The target is the bacterial protein VacJ: MKTINRTAITIIPKQPYTDWADSFNDVKVYYKEAVTTILIPDKYDEFNCEKFIKKTYKQIFEKELESWMADPDVWPKKRDYQMFKKWFDVLCSDMTWDYGDGDIEHDEE

The starting binder is a 114-residue nanobody: QVQLVETGGGLVQPGGSLRLSCTASGFTFSLYPMTWYRQAPGKQRELVAVIRADGRFGNYTDSVRGRFTISRDNTKNMVYLQMNSLKPEDTAVYYCNVALSSSWGQGTQVTVSS

The two are predicted to dock like this:
């Protein structure tokens, strides 16, 4: 196992996100969110990763919305930082270990 | 106009498996979450599973969690329900639907009987 030059952070949906996601159905669904982990530069750690989040939260917010419902006409309109903090918790990892074989690779688009 | 066609139902013994398919048309399929519902005789239609627009992780009602898997293919406008470890209480007509739609297909009958 090896460390990597990235810090992992996990985006955890809160009740406002799941209420919005449920609003597209006639009945309430028991909802267990799959959480998103993103890799950010390792100059950020568990004590200062909020600096990264404050710079990038609009893109993170939009990606979480698009994952569920990709029509922007039905997204919340304002999407400011205060709303982001109400809709998501962010967990910043102390340590990230790579248990994979070989180098990390990126998919082509 | 939204159109939904469910297939893949049948008669199966307890513990068996079935894979349901739903073909969707009349809307931009890849933009919307898709759902499976079921309706047993004399009961109201209930949600079974929902899948995100991007095809990642769906969610399930508690009674099917761990046994059923929802998936989708946005290139074919199809959504699927893999049903494993089937029980007699899974007997119902199964329907797919798209968020915010009131249009329903004919459904597909699943019967689990010894």
């Amino acid at each position: 196992m090896k460390t990597i030059n990235r810090t992992a952070i996990t985006i955890i949906p809160k009740q406002p996100y799941t209420d919005w996601a449920d609003s597209f159905n006639d009945v309430k669904v028991y909802y267990k969110e799959a959480v998103t982990t993103i890799l950010i530069p390792d100059k950020y750690d568990e004590f200062n990763c909020e600096k990264f989040i404050k710079k990038t939260y609009k893109q993170i917010f939009e990606k979480e919305l698009e994952s569920w419902m990709a029509d922007p006409d039905v997204w919340p309109k304002k999407r400011d930082y205060q709303m982001f903090k109400k809709w998501f918790d962010v967990l910043c990892s102390d340590m990230t270990w790579d248990y994979g074989d070989g180098d990390i690779e990126h998919d082509e688009e | 106009q939204v159109q939904l066609v469910e297939t893949g139902g049948g008669l199966v013994q307890p513990g068996g498996s079935l894979r349901l398919s739903c073909t969707a048309s009349g809307f931009t399929f890849s933009l919307y979450p898709m759902t499976w519902y079921r309706q047993a005789p004399g009961k109201q239609r209930e949600l079974v599973a929902v899948i995100r627009a991007d095809g990642r992780f769906g969610n399930y009602t508690d009674s099917v969690r761990g046994r059923f898997t929802i998936s989708r293919d946005n290139t074919k406008n199809m959504v699927y329900l893999q049903m494993n470890s089937l029980k007699p209480e899974d007997t119902a007509v199964y329907y797919c639907n798209v968020a915010l739609s009131s249009s329903w297909g004919q459904g597909t009958q699943v019967t689990v009987s010894s």

The site on VacJ has two main parts. One runs from Phe24 through a loop containing Asn25, Val29 and Tyr31 to Thr36. The other comprises the helical residues Ser67 and Trp68 and the loop residues Met69 to Asp71. Both chains are numbered sequentially, without an antibody numbering scheme. Every structure and binding outcome here is a computational prediction, and none comes from an assay.

The first mutant, P33G, alters the binder's CDR1, where Pro33 rests against target Trp68 and Met69. It is predicted to lower affinity. Gly33 makes a backbone hydrogen bond with Trp68, but this probably cannot repay the lost packing and added flexibility.

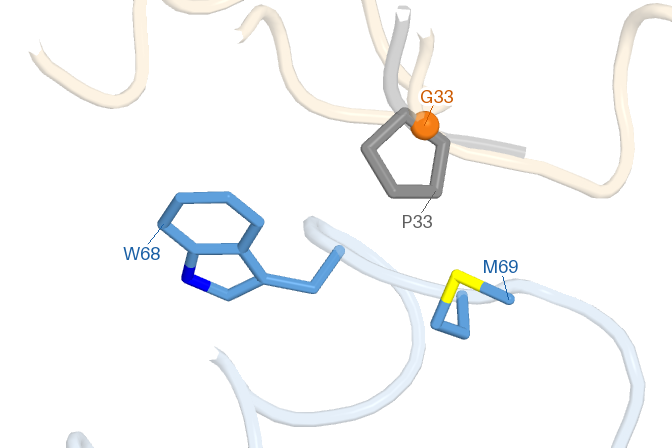
P33G beside target Trp68 and Met69, with the old side chain in gray, the new one in orange and target residues in blue. Dashes in these pictures mark polar contacts in a single prediction; some don't hold up in repeat predictions, and the text doesn't count them.

P33Y replaces the same proline with a large aromatic residue. The complex is expected to form about as readily, so proline stays. Tyr33 touches target Phe24, Trp68 and Met69 and hydrogen-bonds to Asn25 and the backbones of Ala21 and Trp68. Binder Phe57 meanwhile loses target Ala34, which may offset some of the gain.

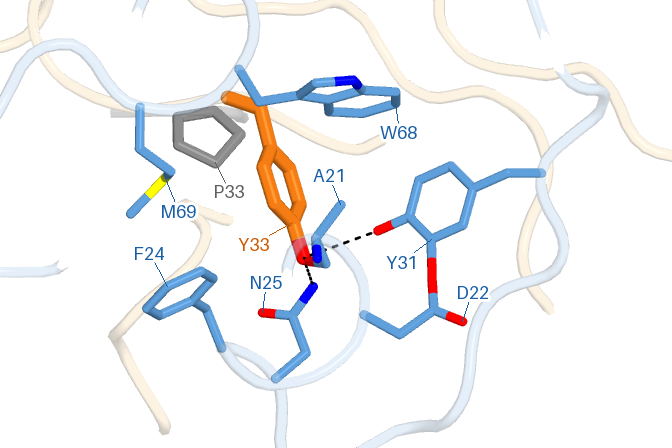
P33Y among target Ala21, Phe24, Asn25, Trp68 and Met69.

A99Y enlarges a CDR3 alanine that touches target Phe24. The change preserves modelled binding and is not kept. Tyr99 reaches both Phe24 and Met69 of the target, but binder Leu100 loses Phe24, suggesting that one contact is traded for another.

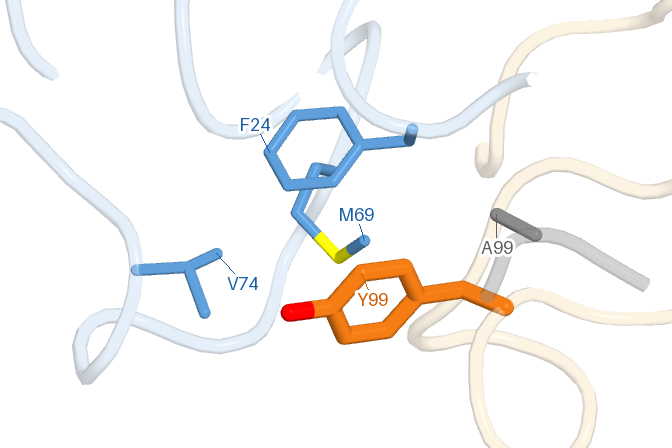
A99Y near target Phe24, Met69 and Val74.

Y32L, P33E and V50L together alter the binder residues covering target Trp68 and Met69. This mutant is predicted to be affinity-lowering. Leu32 keeps Met69 and Leu50 keeps Trp68, while Glu33 hydrogen-bonds to target Asn25 and leaves Trp68. A charge in these largely nonpolar surroundings may be costly, though its effect is not isolated.

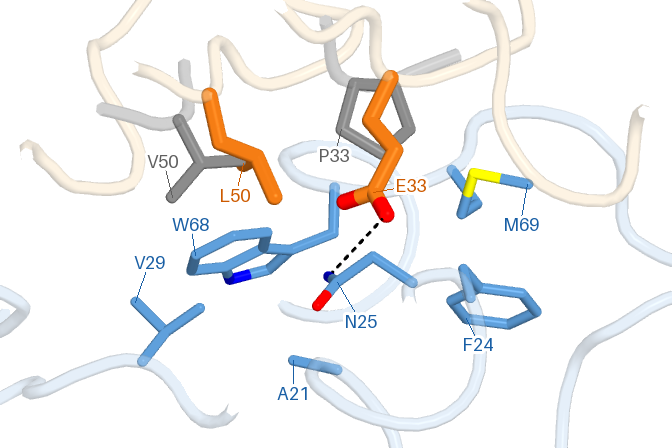
P33E and V50L with target Phe24, Asn25, Trp68 and Met69.

Next come S30Y, D54L and A99S. Binder Ser30 only grazes target Ala70, Asp54 hydrogen-bonds to target Ser67, and Ala99 meets target Phe24. The complex is expected to form less readily. Leu54 lies against target Glu66 and Ser67 and keeps the backbone bond, but its side chain cannot hydrogen-bond, one plausible cost. The other two positions keep their contacts.

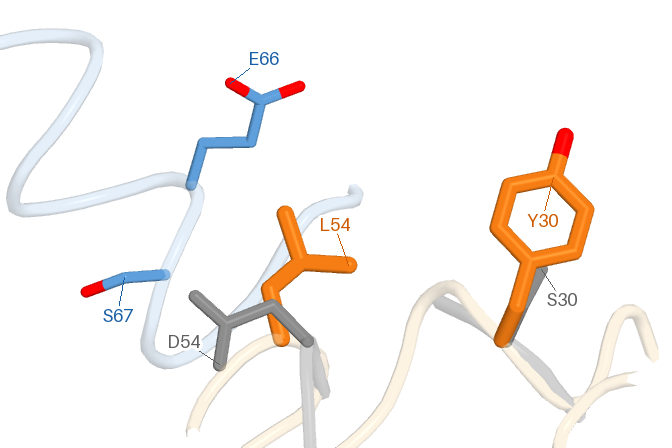
D54L and S30Y with target Glu66 and Ser67.

P33V, V50G and R52K change three binder residues that touch target Trp68. Arg52 also forms a salt bridge with target Glu33 and a hydrogen bond with Ser67. Together the changes greatly loosen predicted binding. The binder cannot be placed reliably, so weakened packing around Trp68 is only a guess at the cause.

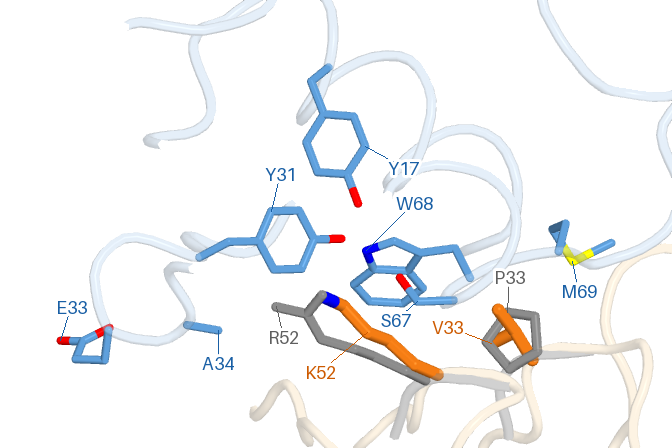
R52K and P33V with target Glu33, Ser67, Trp68 and Met69.

R52F, R56K and N59Y all lie in CDR2. Besides Arg52, they replace Arg56, which skims target Thr36 and Ser67, and Asn59, which touches target Tyr31. Computed binding is preserved, and the starting design stays. Phe52 packs against target Tyr31, Ala34, Ser67 and Trp68, Tyr59 meets Val29 and Tyr30, and Lys56 has no lasting contact. New packing may compensate for the lost polar bonds.

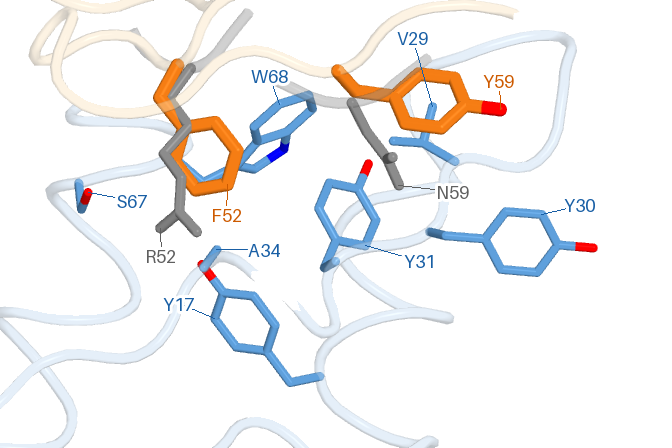
R52F and N59Y among target Val29, Tyr30, Tyr31, Ala34 and Trp68.

D54T alone replaces the aspartate bonded to target Ser67. The mutant is predicted to lower affinity. Thr54 still touches Ser67, with its hydroxyl bonding to that residue's backbone, and binder Phe57 loses target Ala34. Aspartate's carboxylate may be the better partner for this serine.

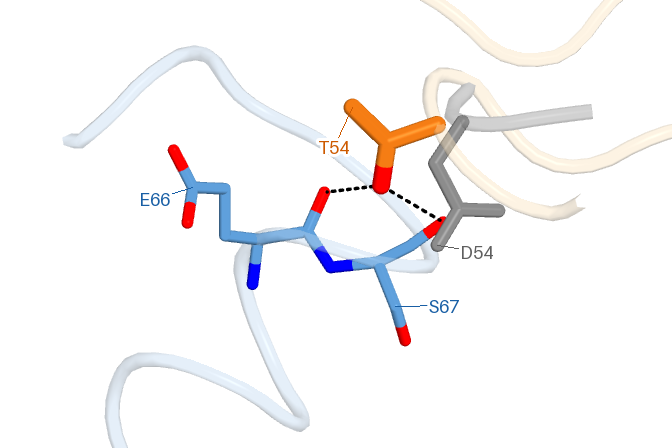
D54T beside target Glu66 and Ser67.

L100F changes a CDR3 leucine that leans on target Phe24. The complex is expected to form as readily as before, and leucine is retained. Phe100 finds no stable contact, which suggests that the leucine's packing contributes little.

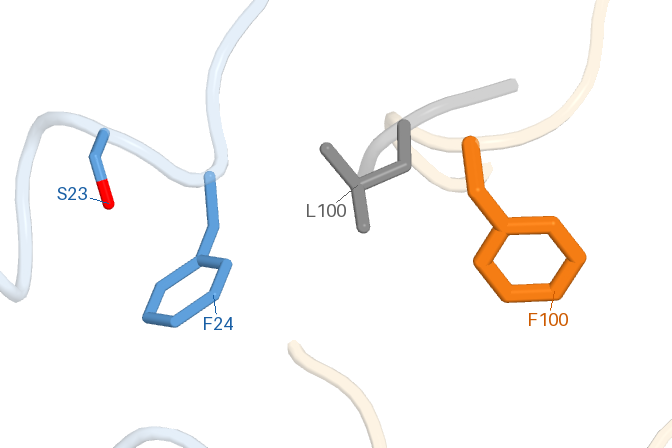
L100F with target Ser23 and Phe24.

P33S, V50A and F57L replace the binder's proline on target Trp68 and Met69, its valine on Trp68 and its phenylalanine on Ala34. The combination tightens predicted binding and becomes the best design so far. Ser33 touches Trp68 and bonds to its backbone, Ala50 meets target Val29, and Leu57 just brushes target Tyr31. Binder Tyr37 gains target Asn25 and Val27, and binder Arg52 bonds to target Tyr30. Smaller side chains may let the surfaces settle differently, but no single change can take the credit.

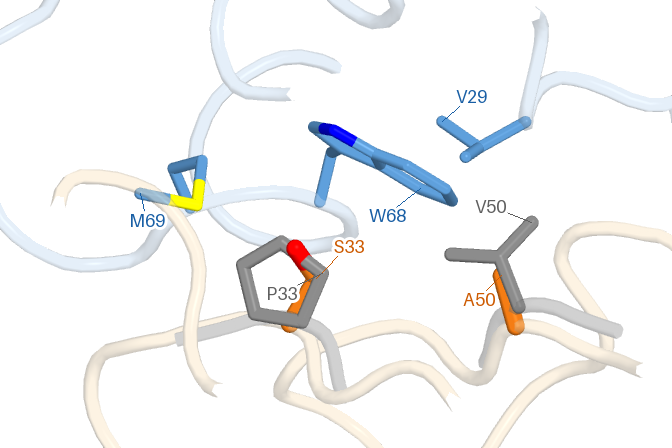
P33S and V50A with target Val29, Trp68 and Met69.

On this new background, S33F replaces the serine that contacts only target Trp68. Modelled binding improves, making this the best design so far. Phe33 keeps the backbone bond and nestles among target Phe24, Asn25, Val29, Trp68 and Met69. Bridging both parts of the site apparently outweighs losing the new hydrogen bonds from binder Tyr37 and Arg52. Tyrosine brought no gain here earlier, perhaps because of its hydroxyl or the bulkier Val50 then in the binder.

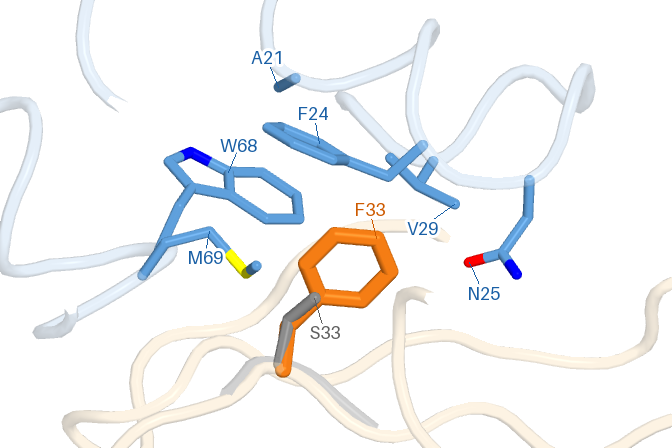
S33F among target Phe24, Asn25, Val29, Trp68 and Met69.

With Phe33 carried forward, R52P removes an arginine that bonds to target Ser67 and lies against Ser67 and Trp68. The mutant is predicted to be affinity-lowering. Pro52 touches only Trp68, and binder Phe33 loses its backbone bond. Proline probably offers too little reach and may distort the loop.

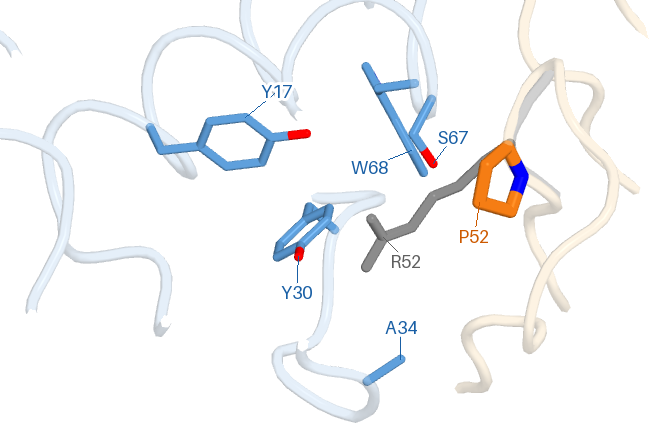
R52P with target Tyr30, Ala34, Ser67 and Trp68.

R52S, G58S and N59L alter that arginine and two binder residues along the target loop. Gly58 pairs its backbone with target Tyr31, while Asn59 bonds to the backbones of target Lys28 and Val29. The complex is expected to form far less readily. Ser52 keeps only Trp68, Ser58 has no steady partner, and Leu59 packs without hydrogen bonds. Binder Arg56 also loses its bonds to target Val35 and Thr36. Dismantling this polar network is a likely cause.

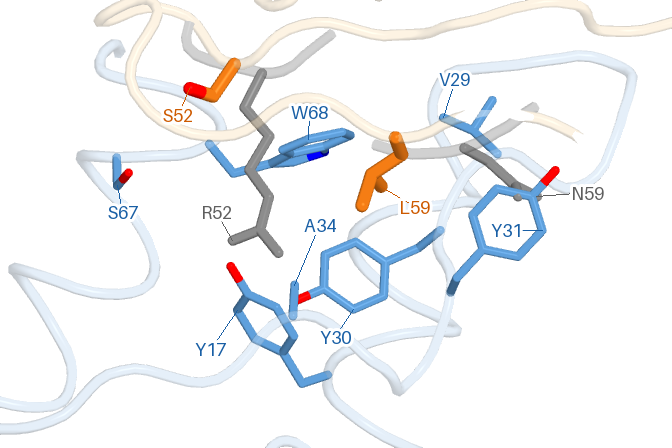
N59L and R52S with target Val29, Tyr30, Tyr31, Ser67 and Trp68.

R52K, R56N and N59Y replace the binder's hydrogen-bond partners for target Ser67, for Val35 and Thr36, and for Lys28 and Val29, respectively. They sharply loosen modelled binding. Lys52 and Tyr59 still pack against the target, but those bonds vanish and Asn56 disengages. A similar trio was tolerated in the starting design, possibly because positions 56 and 59 had no such bonds to lose.

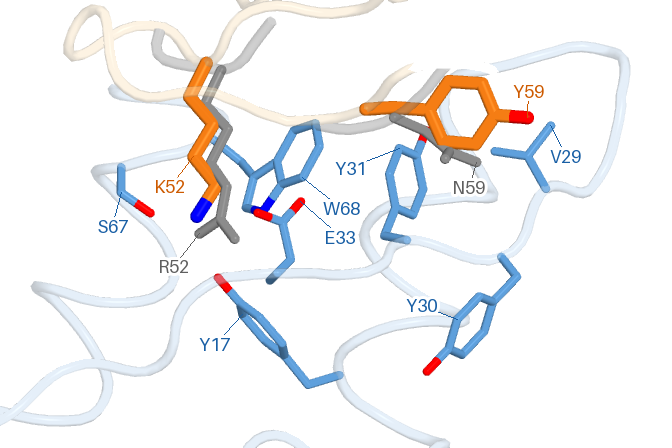
R52K and N59Y with target Val29, Tyr30, Tyr31, Ser67 and Trp68.

A50V, A53S and D54G affect binder Ala50, on target Val29, and binder Ala53 and Asp54, which between them hydrogen-bond to target Ser67 and Trp68. Predicted binding is severely impaired. Val50 shifts to Trp68, Ser53 bonds to the backbones of target Glu66 and Ser67, and Gly54 loses steady contact. Hydrogen bonds from binder Tyr32 and Arg56 also disappear, suggesting a wider disturbance.

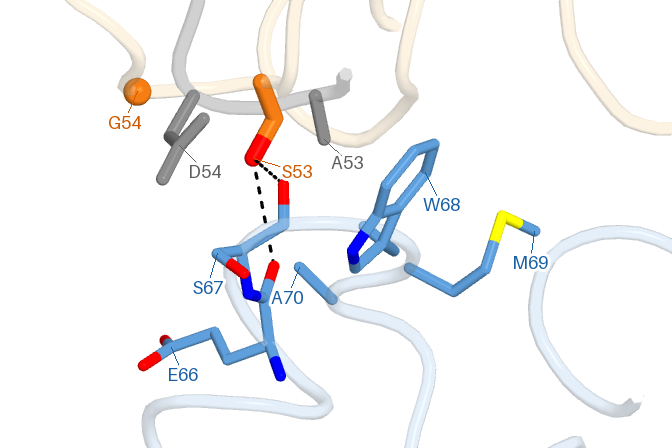
A53S and D54G beside target Glu66, Ser67 and Trp68.

A50Y, G58D and A99G change small binder residues that contact target Val29, Tyr31 and Met69, respectively. The mutant is predicted to lower affinity greatly. No dependable bound arrangement emerges, so contacts cannot explain the result, although crowding at positions 50 and 58 is plausible.

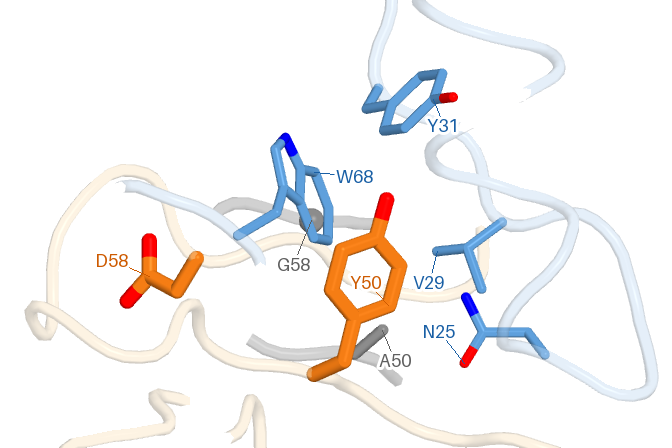
A50Y and G58D with target Asn25, Val29, Tyr31 and Trp68.

F33D puts a carboxylate in place of the ring lying among target Phe24, Val29, Trp68 and Met69. The complex is expected to form far less readily. Its geometry is uncertain, but the change probably both removes packing and brings a charge into a hydrophobic pocket.

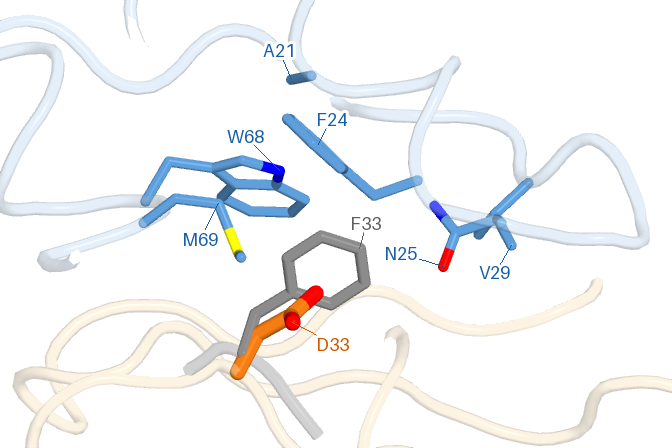
F33D with target Phe24, Asn25, Val29, Trp68 and Met69.

The best design overall carries P33F, V50A and F57L relative to the start. It is predicted to bind better than the starting nanobody, and its interface is modelled with confidence.

Its sequence is: QVQLVETGGGLVQPGGSLRLSCTASGFTFSLYFMTWYRQAPGKQRELVAAIRADGRLGNYTDSVRGRFTISRDNTKNMVYLQMNSLKPEDTAVYYCNVALSSSWGQGTQVTVSS

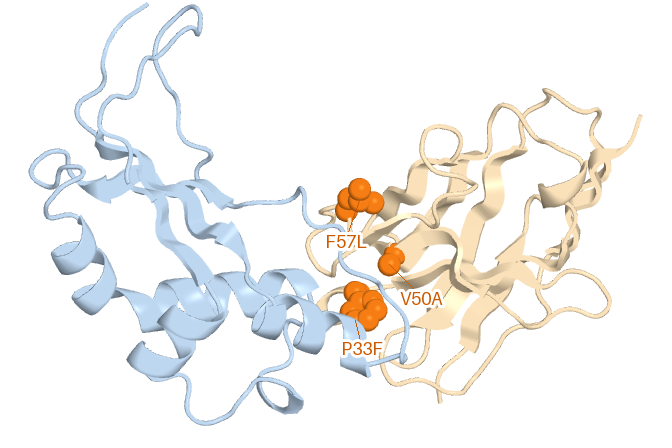
The final complex, with the target in pale blue, the binder in pale orange and side chains that differ from the start as orange spheres.

Against VacJ, the predictions favor a phenylalanine at binder position 33, spanning target Phe24, Val29, Trp68 and Met69, in a background with a small Ala50 and with Leu57. Around it they favor a hydrogen-bonded CDR2: binder Arg52, Ala53 and Asp54 hold target Ser67 and Trp68, while binder Arg56, Gly58 and Asn59 follow the target from Lys28 to Thr36, mostly along its backbone. Larger aromatic residues at CDR3 positions 99 and 100 bring no predicted gain in the starting design. The changes to avoid are glycine or an acidic residue at binder position 33, proline at 52, replacement of Asp54, and combinations that strip CDR2 of its hydrogen bonds to the target loop, even when packing remains.